Q: The target is a cysteine methyltransferase from Archaea, or possibly one domain of it: MSANKKQKVKEKVYFFLKKIPKGKVTTYKAIANACNISPRQVGKILSENPYYNVPCHRVVRSDGNVGGFTWEEKQNQKKKITLLKKEGVNIKGKKILNFKQVFLYP

The starting antibody Fv, numbered sequentially along each chain, is: VH: DVQLVESGGGLVQPGGSLRLSCTVSGITLSSYSFTWVRQAPGKGLEYIGYIFRTGSTYYADSVKGRFTISKDTSKNTVYLQMNSLRAEDTAVYYCARSPYYASGFSLWGQGTLVTVSS VL: DIQMTQSPSTLSASVGDRVTITCQSSQNLSSPLQLSWYQQKPGKAPKLLIYWADKLQSGVPSRFSGSGSGTEFTLTISSLQPDDFATYYCAGGLSVSDITFGQGTKLEIK

Modelled complex:
């Protein structure tokens, strides 16, 4: 895949993620399906997100676990949980309460 | 305990080149992102650029095309290659651990001085 | 590019005073807010005080607080202490390539 095509896929991921409002979440699988790529590729693209208005912290695992980011793995999960709670997402430990209620398809 | 130590500063003539190093201890370089910030004497802070843990880089417009950020995981070191130096590049250069999702620059080195003068 | 404008440039205050420093961005910052506040003393690296506009960094005294959204943000010190005389910077941006620091606010003892 050319560098230009790789960048276009990244921008598509970011475009769909910008549509997820605060207080809601989506999943790696949902974004992957929308962009015709693997969930692993979504994770990599999110780890290189340069845009602060693209809410990577709102992408969680399909089982309702918050998951983590690869930037600062241990510290990233704590900050991800803090930011989700600040946005009104109810979390106990690492699991989102009422996950189906806050989950959105991109 | 994580530490960042900058080195390689010094006096250089206009048009010259210099490479700064940021040696990282207490963490594995490949797991984190880093940034460079500079401060001219008596002036404020100026953001220079960013390197993702994956190696992708981004630059402020003031240095784009002249400065390059890179890393060497075997030496646990981030580099700032500065080319076509100008007097206005005179500053203390800091490296900092880049935040998850812009959560602030929480860890900084002590800085290294670069003086660009005839 | 984004512009970050701090006011005032210099502030004189006494121990015990409430101090407010303002930072204004030329564009609406995204959610989460990419606005942070730093303290710097002469000869030292900056120290992070506040991130995401209103979150207190670990180890920072609770007399520091941040607020604001959109284009206008404030740093407040509720009761000024001798250790708080320093220069303060905000930083914000829309991406890693356009992070900008404000020009700084020097807080001096009256």
């Amino acid at each position: 895949m050319s560098a230009n095509k790789k960048q276009k896929v990244k921008e598509k991921v970011y475009f769909f993620l910008k549509k997820i409002p605060k207080g809601k979440v989506t999943t790696y699988k949902a974004i992957a399906n929308a962009c015709n790529i693997s969930p692993r590729q979504v994770g990599k693209i999110l780890s290189e997100n340069p845009y602060y208005n693209v809410p990577c912290h709102r992408v969680v695992r399909s089982d309702g676990n918050v998951g983590g980011f690869t930037w600062e793995e241990k510290q990233n999960q704590k900050k991800k949980i803090t930011l989700l709670k600040k946005e009104g997402v109810n979390i106990k430990g690492k699991k989102i309460l009422n996950f189906k209620q806050v989950f959105l398809y991109p | 305990d994580v530490q960042l130590v900058e080195s390689g500063g010094g006096l250089v003539q206009p048009g010259g080149s210099l490479r700064l190093s940021c040696t990282v201890s207490g963490i594995t370089l490949s797991s984190y992102s880093f940034t460079w910030v500079r401060q001219a004497p008596g002036k404020g802070l100026e953001y220079i650029g960013y390197i993702f843990r994956t190696g992708s880089t981004y630059y402020a417009d003031s240095v784009k095309g002249r400065f390059t950020i890179s890393k060497d995981t075997s030496k646990n070191t981030v580099y700032l290659q500065m080319n076509s130096l100008r007097a206005e590049d005179t500053a203390v250069y800091y490296c900092a651990r880049s935040p998850y999702y812009a959560s602030g620059f929480s860890l900084w080195g002590q800085g290294t001085l670069v003086t660009v003068s005839s | 590019d984004i512009q970050m404008t701090q006011s005032p440039s210099t502030l004189s205050a006494s121990v015990g005073d409430r101090v407010t420093i303002t930072c204004q961005s030329s564009q609406n910052l995204s959610s989460p807010l990419q606005l942070s506040w730093y303290q710097q003393k002469p000869g030292k690296a900056p120290k992070l005080l506040i991130y995401w506009a209103d979150k207190l960094q670990s180890g920072v005294p609770s007399r520091f607080s941040g607020s604001g959204s959109g284009t206008e943000f404030t740093l407040t010190i509720s009761s000024l202490q001798p250790d708080d005389f320093a220069t303060y910077y905000c930083a914000g941006g829309l991406s890693v390539s356009d992070i900008t620091f404000g020009q700084g606010t020097k807080l001096e003892i009256k």

A: All structures and binding outcomes here are computed, not measured.

Q: Would a candidate with H:Y100G and L:V96P outcompete the starting template?

A: No, it is predicted to lose heavily, with no reliable pose. In the template, H:Tyr100 in CDR-H3 packs against target Phe69 and Trp71, while L:Val96 in CDR-L3 makes a backbone hydrogen bond to target Pro50. Glycine removes the ring and proline lacks a backbone NH, so either could be responsible.

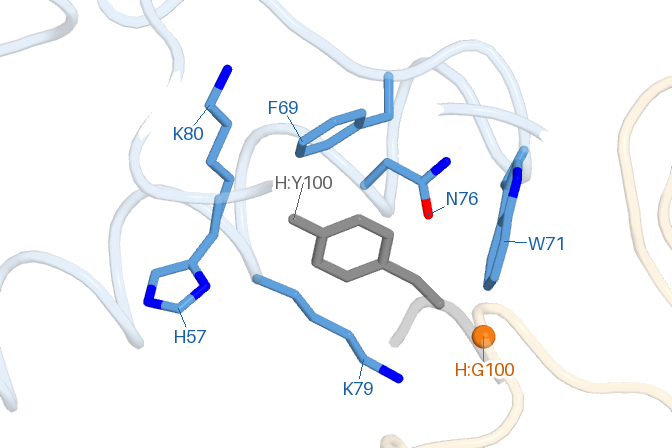
H:Y100G overlaid on the template's pose near target Phe69 and Trp71, with the old side chain gray, the new orange and target residues blue. The close-ups each come from a single predicted structure, whose polar contacts are dashed; the text follows the consensus of the predictions, so the two can differ.

Q: How does H:S103V with L:K55E fare against the template?

A: It fares far better in the predictions and becomes the template. In CDR-H3, H:Val103 trades serine's hydrogen bond to target Lys79 for packing on target Tyr52. In CDR-L2, L:Lys55 only grazes target Lys86, whereas glutamate forms a salt bridge with it. Nonpolar packing and complementary charge may both help.

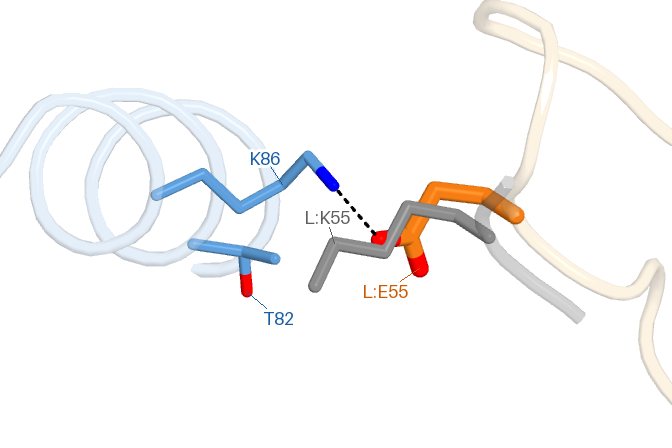
L:K55E beside target Thr82 and Lys86.

Q: Is H:S31W with L:G93V an upgrade?

A: No, it is a large predicted downgrade, without a dependable pose. Tryptophan replaces the small H:Ser31 in CDR-H1, which hydrogen-bonds to target Glu73. Valine adds bulk in CDR-L3, where L:Gly93 just brushes target Tyr52. Either might crowd its site.

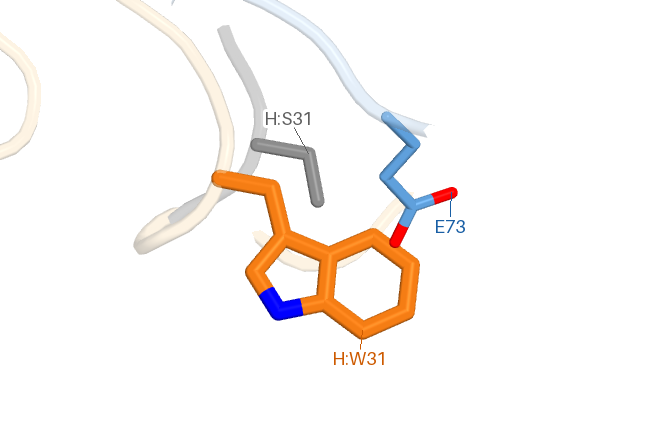
H:S31W overlaid on the template's pose near target Glu73.

Q: Would H:P99R outcompete the template?

A: No, it is expected to lose by a wide margin. H:Pro99 in CDR-H3 scarcely meets target Glu72, while arginine forms a salt bridge there and packs on target Trp71. Some contacts elsewhere come and go, but they do not explain the drop. Proline may hold the loop in a useful shape.

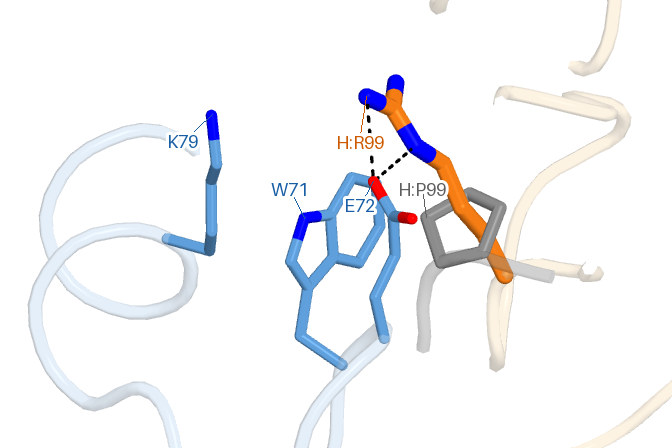
H:P99R with target Trp71, Glu72 and Lys79.

Q: How do L:Y51L and L:G93L fare together?

A: Far worse in the model, which cannot place this candidate confidently. Framework residue L:Tyr51 makes only glancing contact with target Lys79, as L:Gly93 does with target Tyr52. Lost contacts therefore explain little, and the leucines may instead disturb the antibody's own packing.

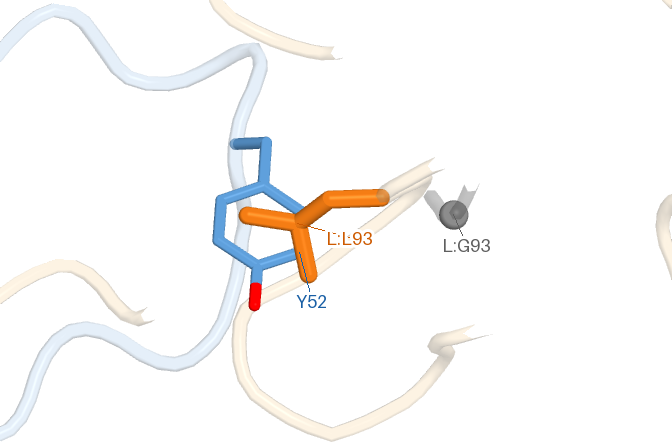
L:G93L overlaid on the template's pose near target Tyr52.

Q: Is H:Y101L with L:G93R an upgrade?

A: No, a steep downgrade is predicted, with no trustworthy pose. H:Tyr101 in CDR-H3 hydrogen-bonds to target His57 and the Cys56 backbone, and packs on target Cys56, Phe69 and Trp71. Leucine's side chain cannot hydrogen-bond, but a bulky arginine at L:93 could equally be the cause.

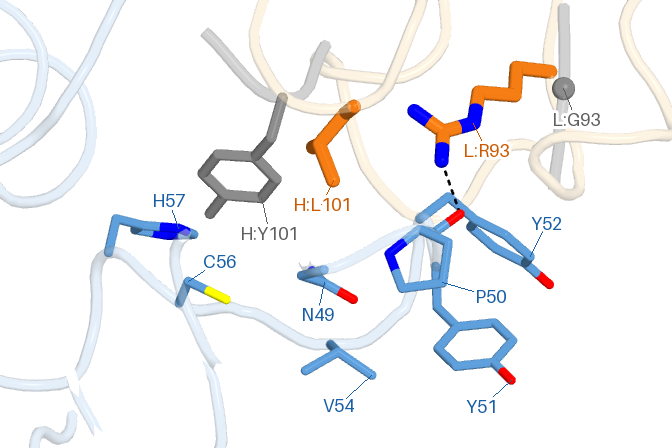
H:Y101L and L:G93R with target residues including Tyr52, Cys56 and His57.

Q: Would H:Y100Q beat the template?

A: Plausibly not; they look evenly matched in the predictions, and the template stays. Glutamine gives up tyrosine's packing on target Trp71, but hydrogen-bonds to the target Ser47 backbone and touches target Thr70. An aromatic ring seems dispensable here.

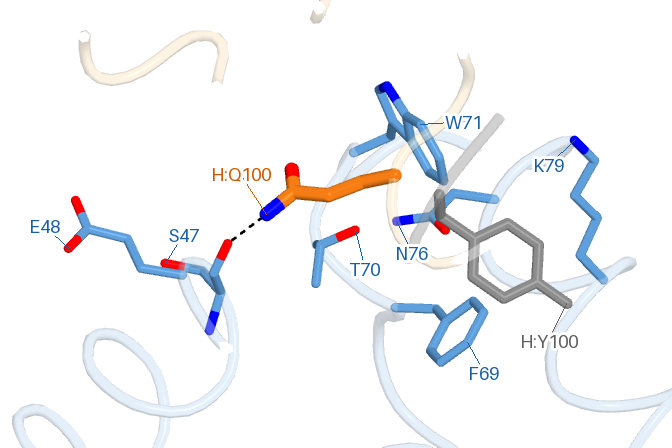
H:Y100Q with target residues including Ser47, Thr70 and Trp71.

Q: How does H:Y32A with L:S31L compare?

A: It is predicted to fare better, and both replacements are carried forward. In CDR-L1, L:Ser31 hardly reaches target Tyr52, while leucine packs on target Asn53 and Pro55. In CDR-H1, H:Tyr32 rests on target Glu72 and the smaller alanine on Glu73, and H:Arg97 gains salt bridges to both glutamates. Removing the ring may give that arginine room, though neither replacement is tested alone.

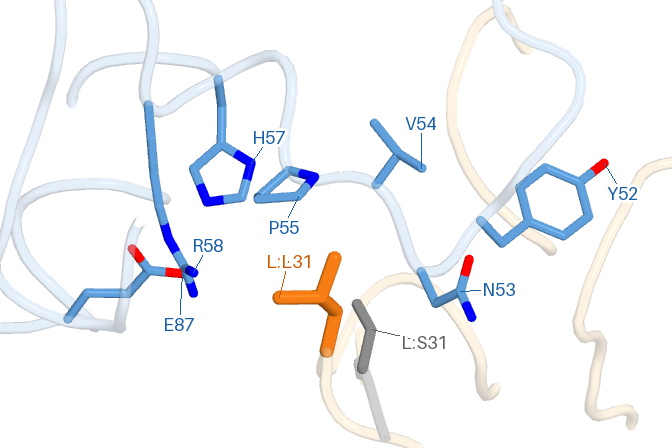
L:S31L with target residues including Tyr52, Asn53 and Pro55.

Q: Is H:A102I with L:Y51N an upgrade?

A: No, it is a large computed downgrade with no credible pose. In this template, H:Ala102 in CDR-H3 and L:Tyr51 both pack on target Trp71, and the tyrosine hydrogen-bonds to target Lys79. Isoleucine may overfill that spot, or asparagine may be too short.

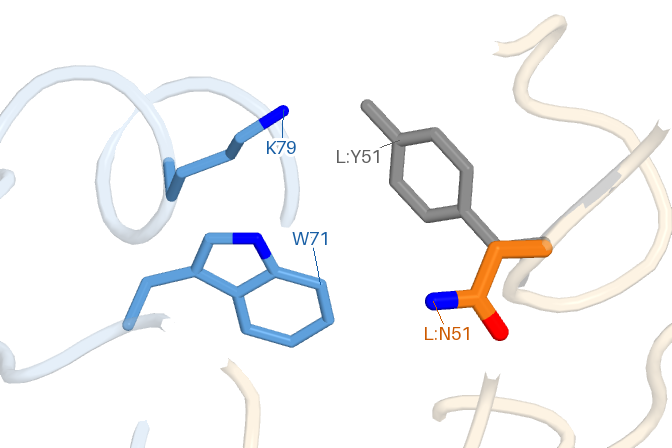
L:Y51N overlaid on the template's pose near target Trp71 and Lys79.

Q: Would H:Y58L with H:S106D outcompete the template?

A: No, it is predicted to fall far behind. Leucine at H:58 in CDR-H2 still touches target Pro50. Aspartate at H:106 in CDR-H3 swaps serine's hydrogen bond to target Glu72 for a salt bridge with target Lys79, and H:Arg97 loses its bridge to Glu72. An acid may be unwelcome near that glutamate, or leucine may cover the proline less well than tyrosine does.

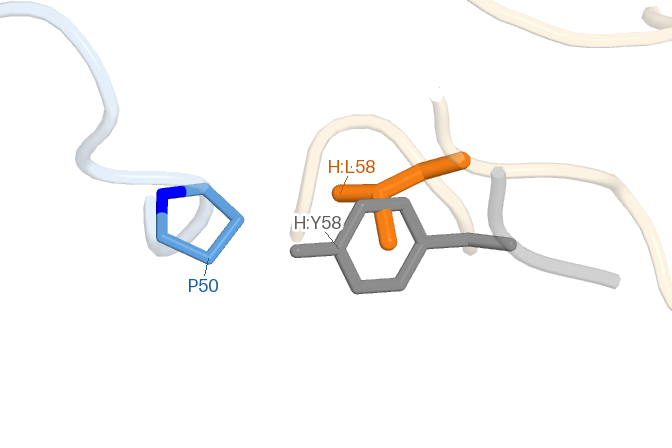
H:Y58L beside target Pro50.

Q: How does L:G93A fare?

A: Far worse, by prediction. Alanine turns glycine's faint contact with target Tyr52 into packing, yet this single methyl group is costly. The position probably needs glycine's small size or backbone freedom, which could also account for the valine, leucine and arginine candidates.

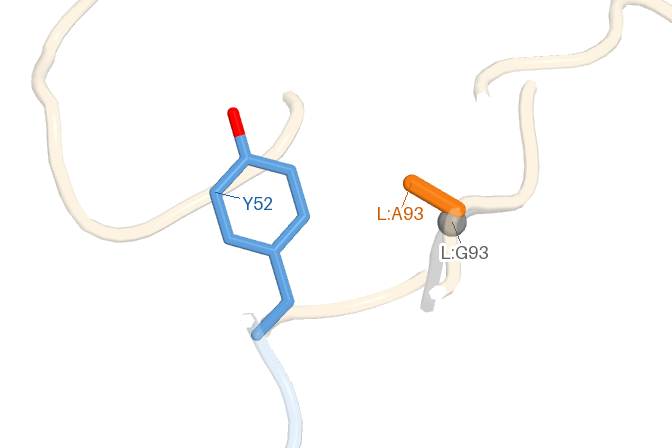
L:G93A beside target Tyr52.

Q: Is L:L31F an upgrade?

A: Yes, it is a predicted upgrade and becomes the template. Leucine lies on target Asn53 and Pro55, whereas phenylalanine reaches target His57, Leu83, Lys86 and Glu87. The broad ring seems to suit this helical surface, where even charged side chains offer nonpolar stems. H:Thr54 also regains a hydrogen bond to target Glu48, although H:Tyr100 and H:Tyr101 each lose one to the target backbone.

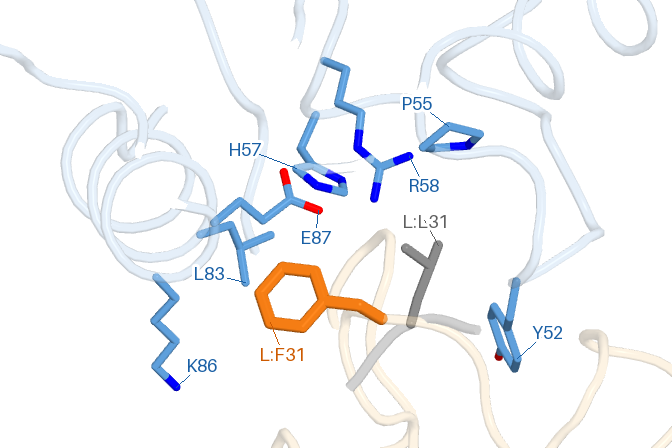
L:L31F with target residues including His57, Leu83, Lys86 and Glu87.

Q: Would H:R97E with L:S95P outcompete the template?

A: No, it is expected to lose badly, and no pose is convincing. Glutamate puts a like charge where H:Arg97 in CDR-H3 bridges target Glu72 and Glu73. Proline may also distort CDR-L3, where L:Ser95 packs on target Tyr51. The two effects cannot be separated.

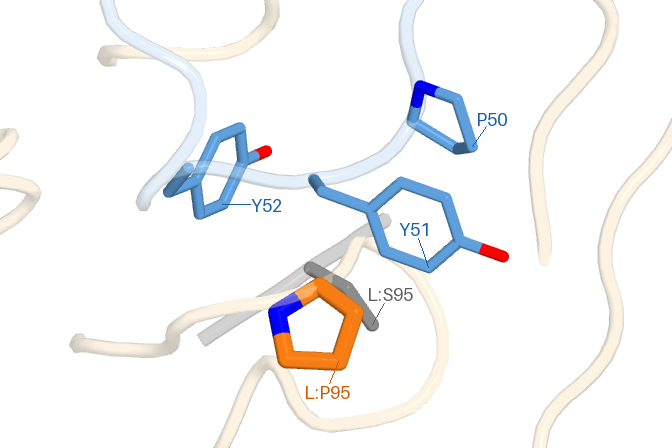
L:S95P overlaid on the template's pose near target Pro50, Tyr51 and Tyr52.

Q: How does H:P99L with L:V96P fare?

A: Far worse in the model. Leucine at H:99 keeps proline's contact with target Trp71 and adds Glu72. Proline at L:96 packs on target Tyr51 and Tyr52 but loses valine's backbone hydrogen bond to target Pro50. That loss, a reshaped CDR-H3, or both could explain the result.

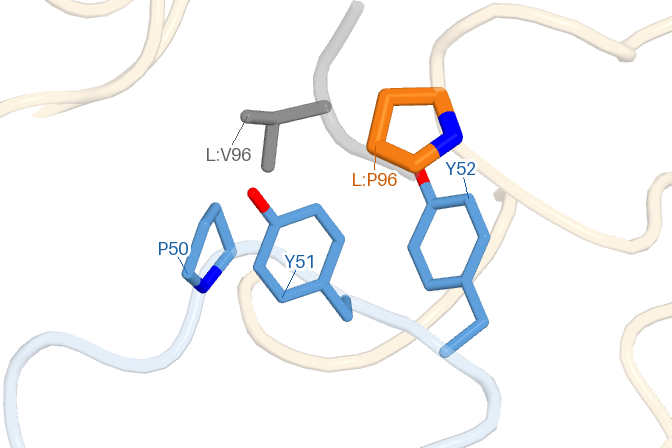
L:V96P with target Pro50, Tyr51 and Tyr52.

Q: Is L:G93A an upgrade now that the template carries L:Phe31?

A: No, it is again a large predicted downgrade. Alanine packs on target Tyr52, while L:Ile99 loses contact with that ring, suggesting that the methyl disrupts a close fit.

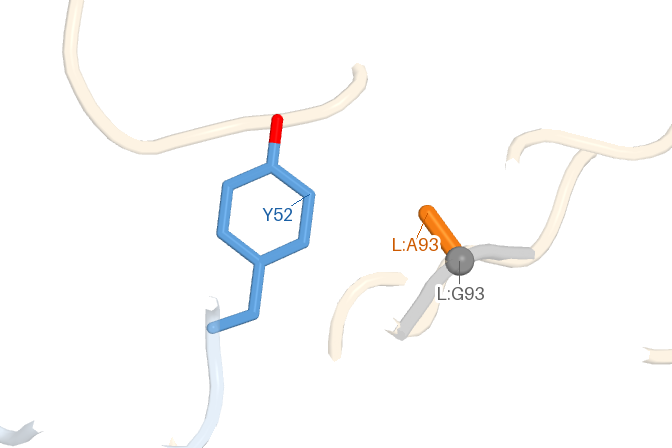
L:G93A next to target Tyr52.

Q: Would H:Y101R outcompete the template?

A: Plausibly not; the predictions are about level, so tyrosine stays. It hydrogen-bonds to target His57 and the Val54 and Cys56 backbones, and packs on target Phe69 and Leu83. Arginine instead bonds to the target backbone at Asn49 and Tyr51 and packs on Tyr52 and Cys56. One large hydrogen-bond donor apparently substitutes for another.

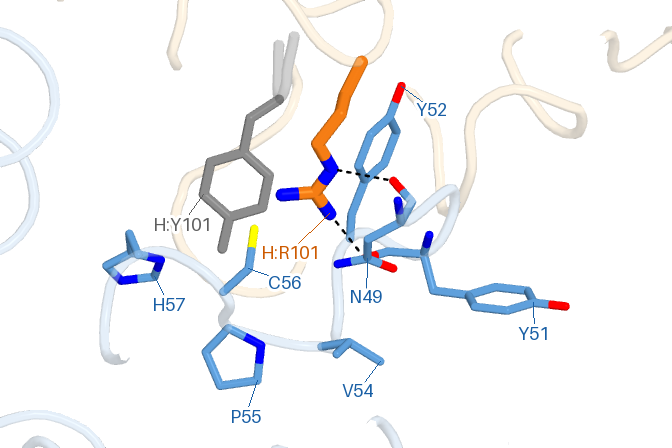
H:Y101R with target residues including Asn49, Tyr51, Cys56 and His57.

Q: Which design is best overall?

A: The template carrying H:Y32A, H:S103V, L:S31F and L:K55E, which has a confidently modelled interface and is predicted to bind far better than the start: VH: DVQLVESGGGLVQPGGSLRLSCTVSGITLSSASFTWVRQAPGKGLEYIGYIFRTGSTYYADSVKGRFTISKDTSKNTVYLQMNSLRAEDTAVYYCARSPYYAVGFSLWGQGTLVTVSS VL: DIQMTQSPSTLSASVGDRVTITCQSSQNLSFPLQLSWYQQKPGKAPKLLIYWADELQSGVPSRFSGSGSGTEFTLTISSLQPDDFATYYCAGGLSVSDITFGQGTKLEIK

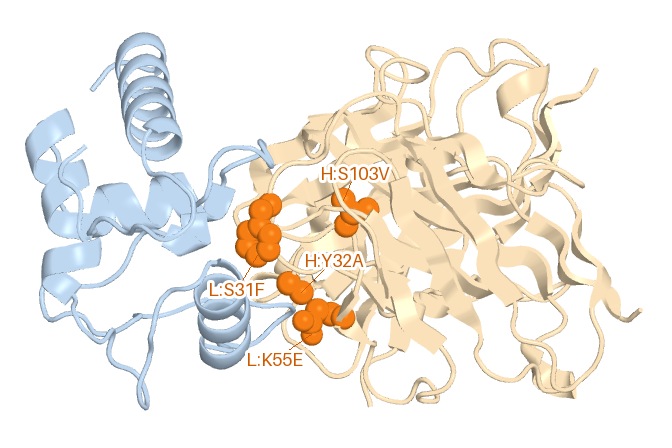
The final complex, with the target pale blue, the binder pale orange and side chains that differ from the start as orange spheres.

Q: What does this target want from a binder?

A: The predictions favor an aromatic ring at L:31 against target His57 and Leu83, and tyrosine or arginine at H:101 near target Cys56. H:100 accepts tyrosine or glutamine. Around target Pro50 and Tyr52, the best design uses backbone hydrogen bonds from L:Leu94 and L:Val96, with nonpolar packing from H:Val103 and L:Ile99.

It also pairs opposite charges: L:Asp54 and L:Glu55 face target Lys86, and H:Arg97, with the small H:Ala32 nearby, faces target Glu72 and Glu73. L:Tyr51 and H:Ala102 cover target Trp71. The evidence for these comes from modelled contacts and paired replacements, so their individual value is uncertain.

The clearest things to avoid are any side chain at L:Gly93 and arginine in place of H:Pro99, both of which add contacts yet weaken predicted binding when made alone. Prolines at L:95 or L:96 and acids at H:97 or H:106 are also suspect, though they appear only in pairs.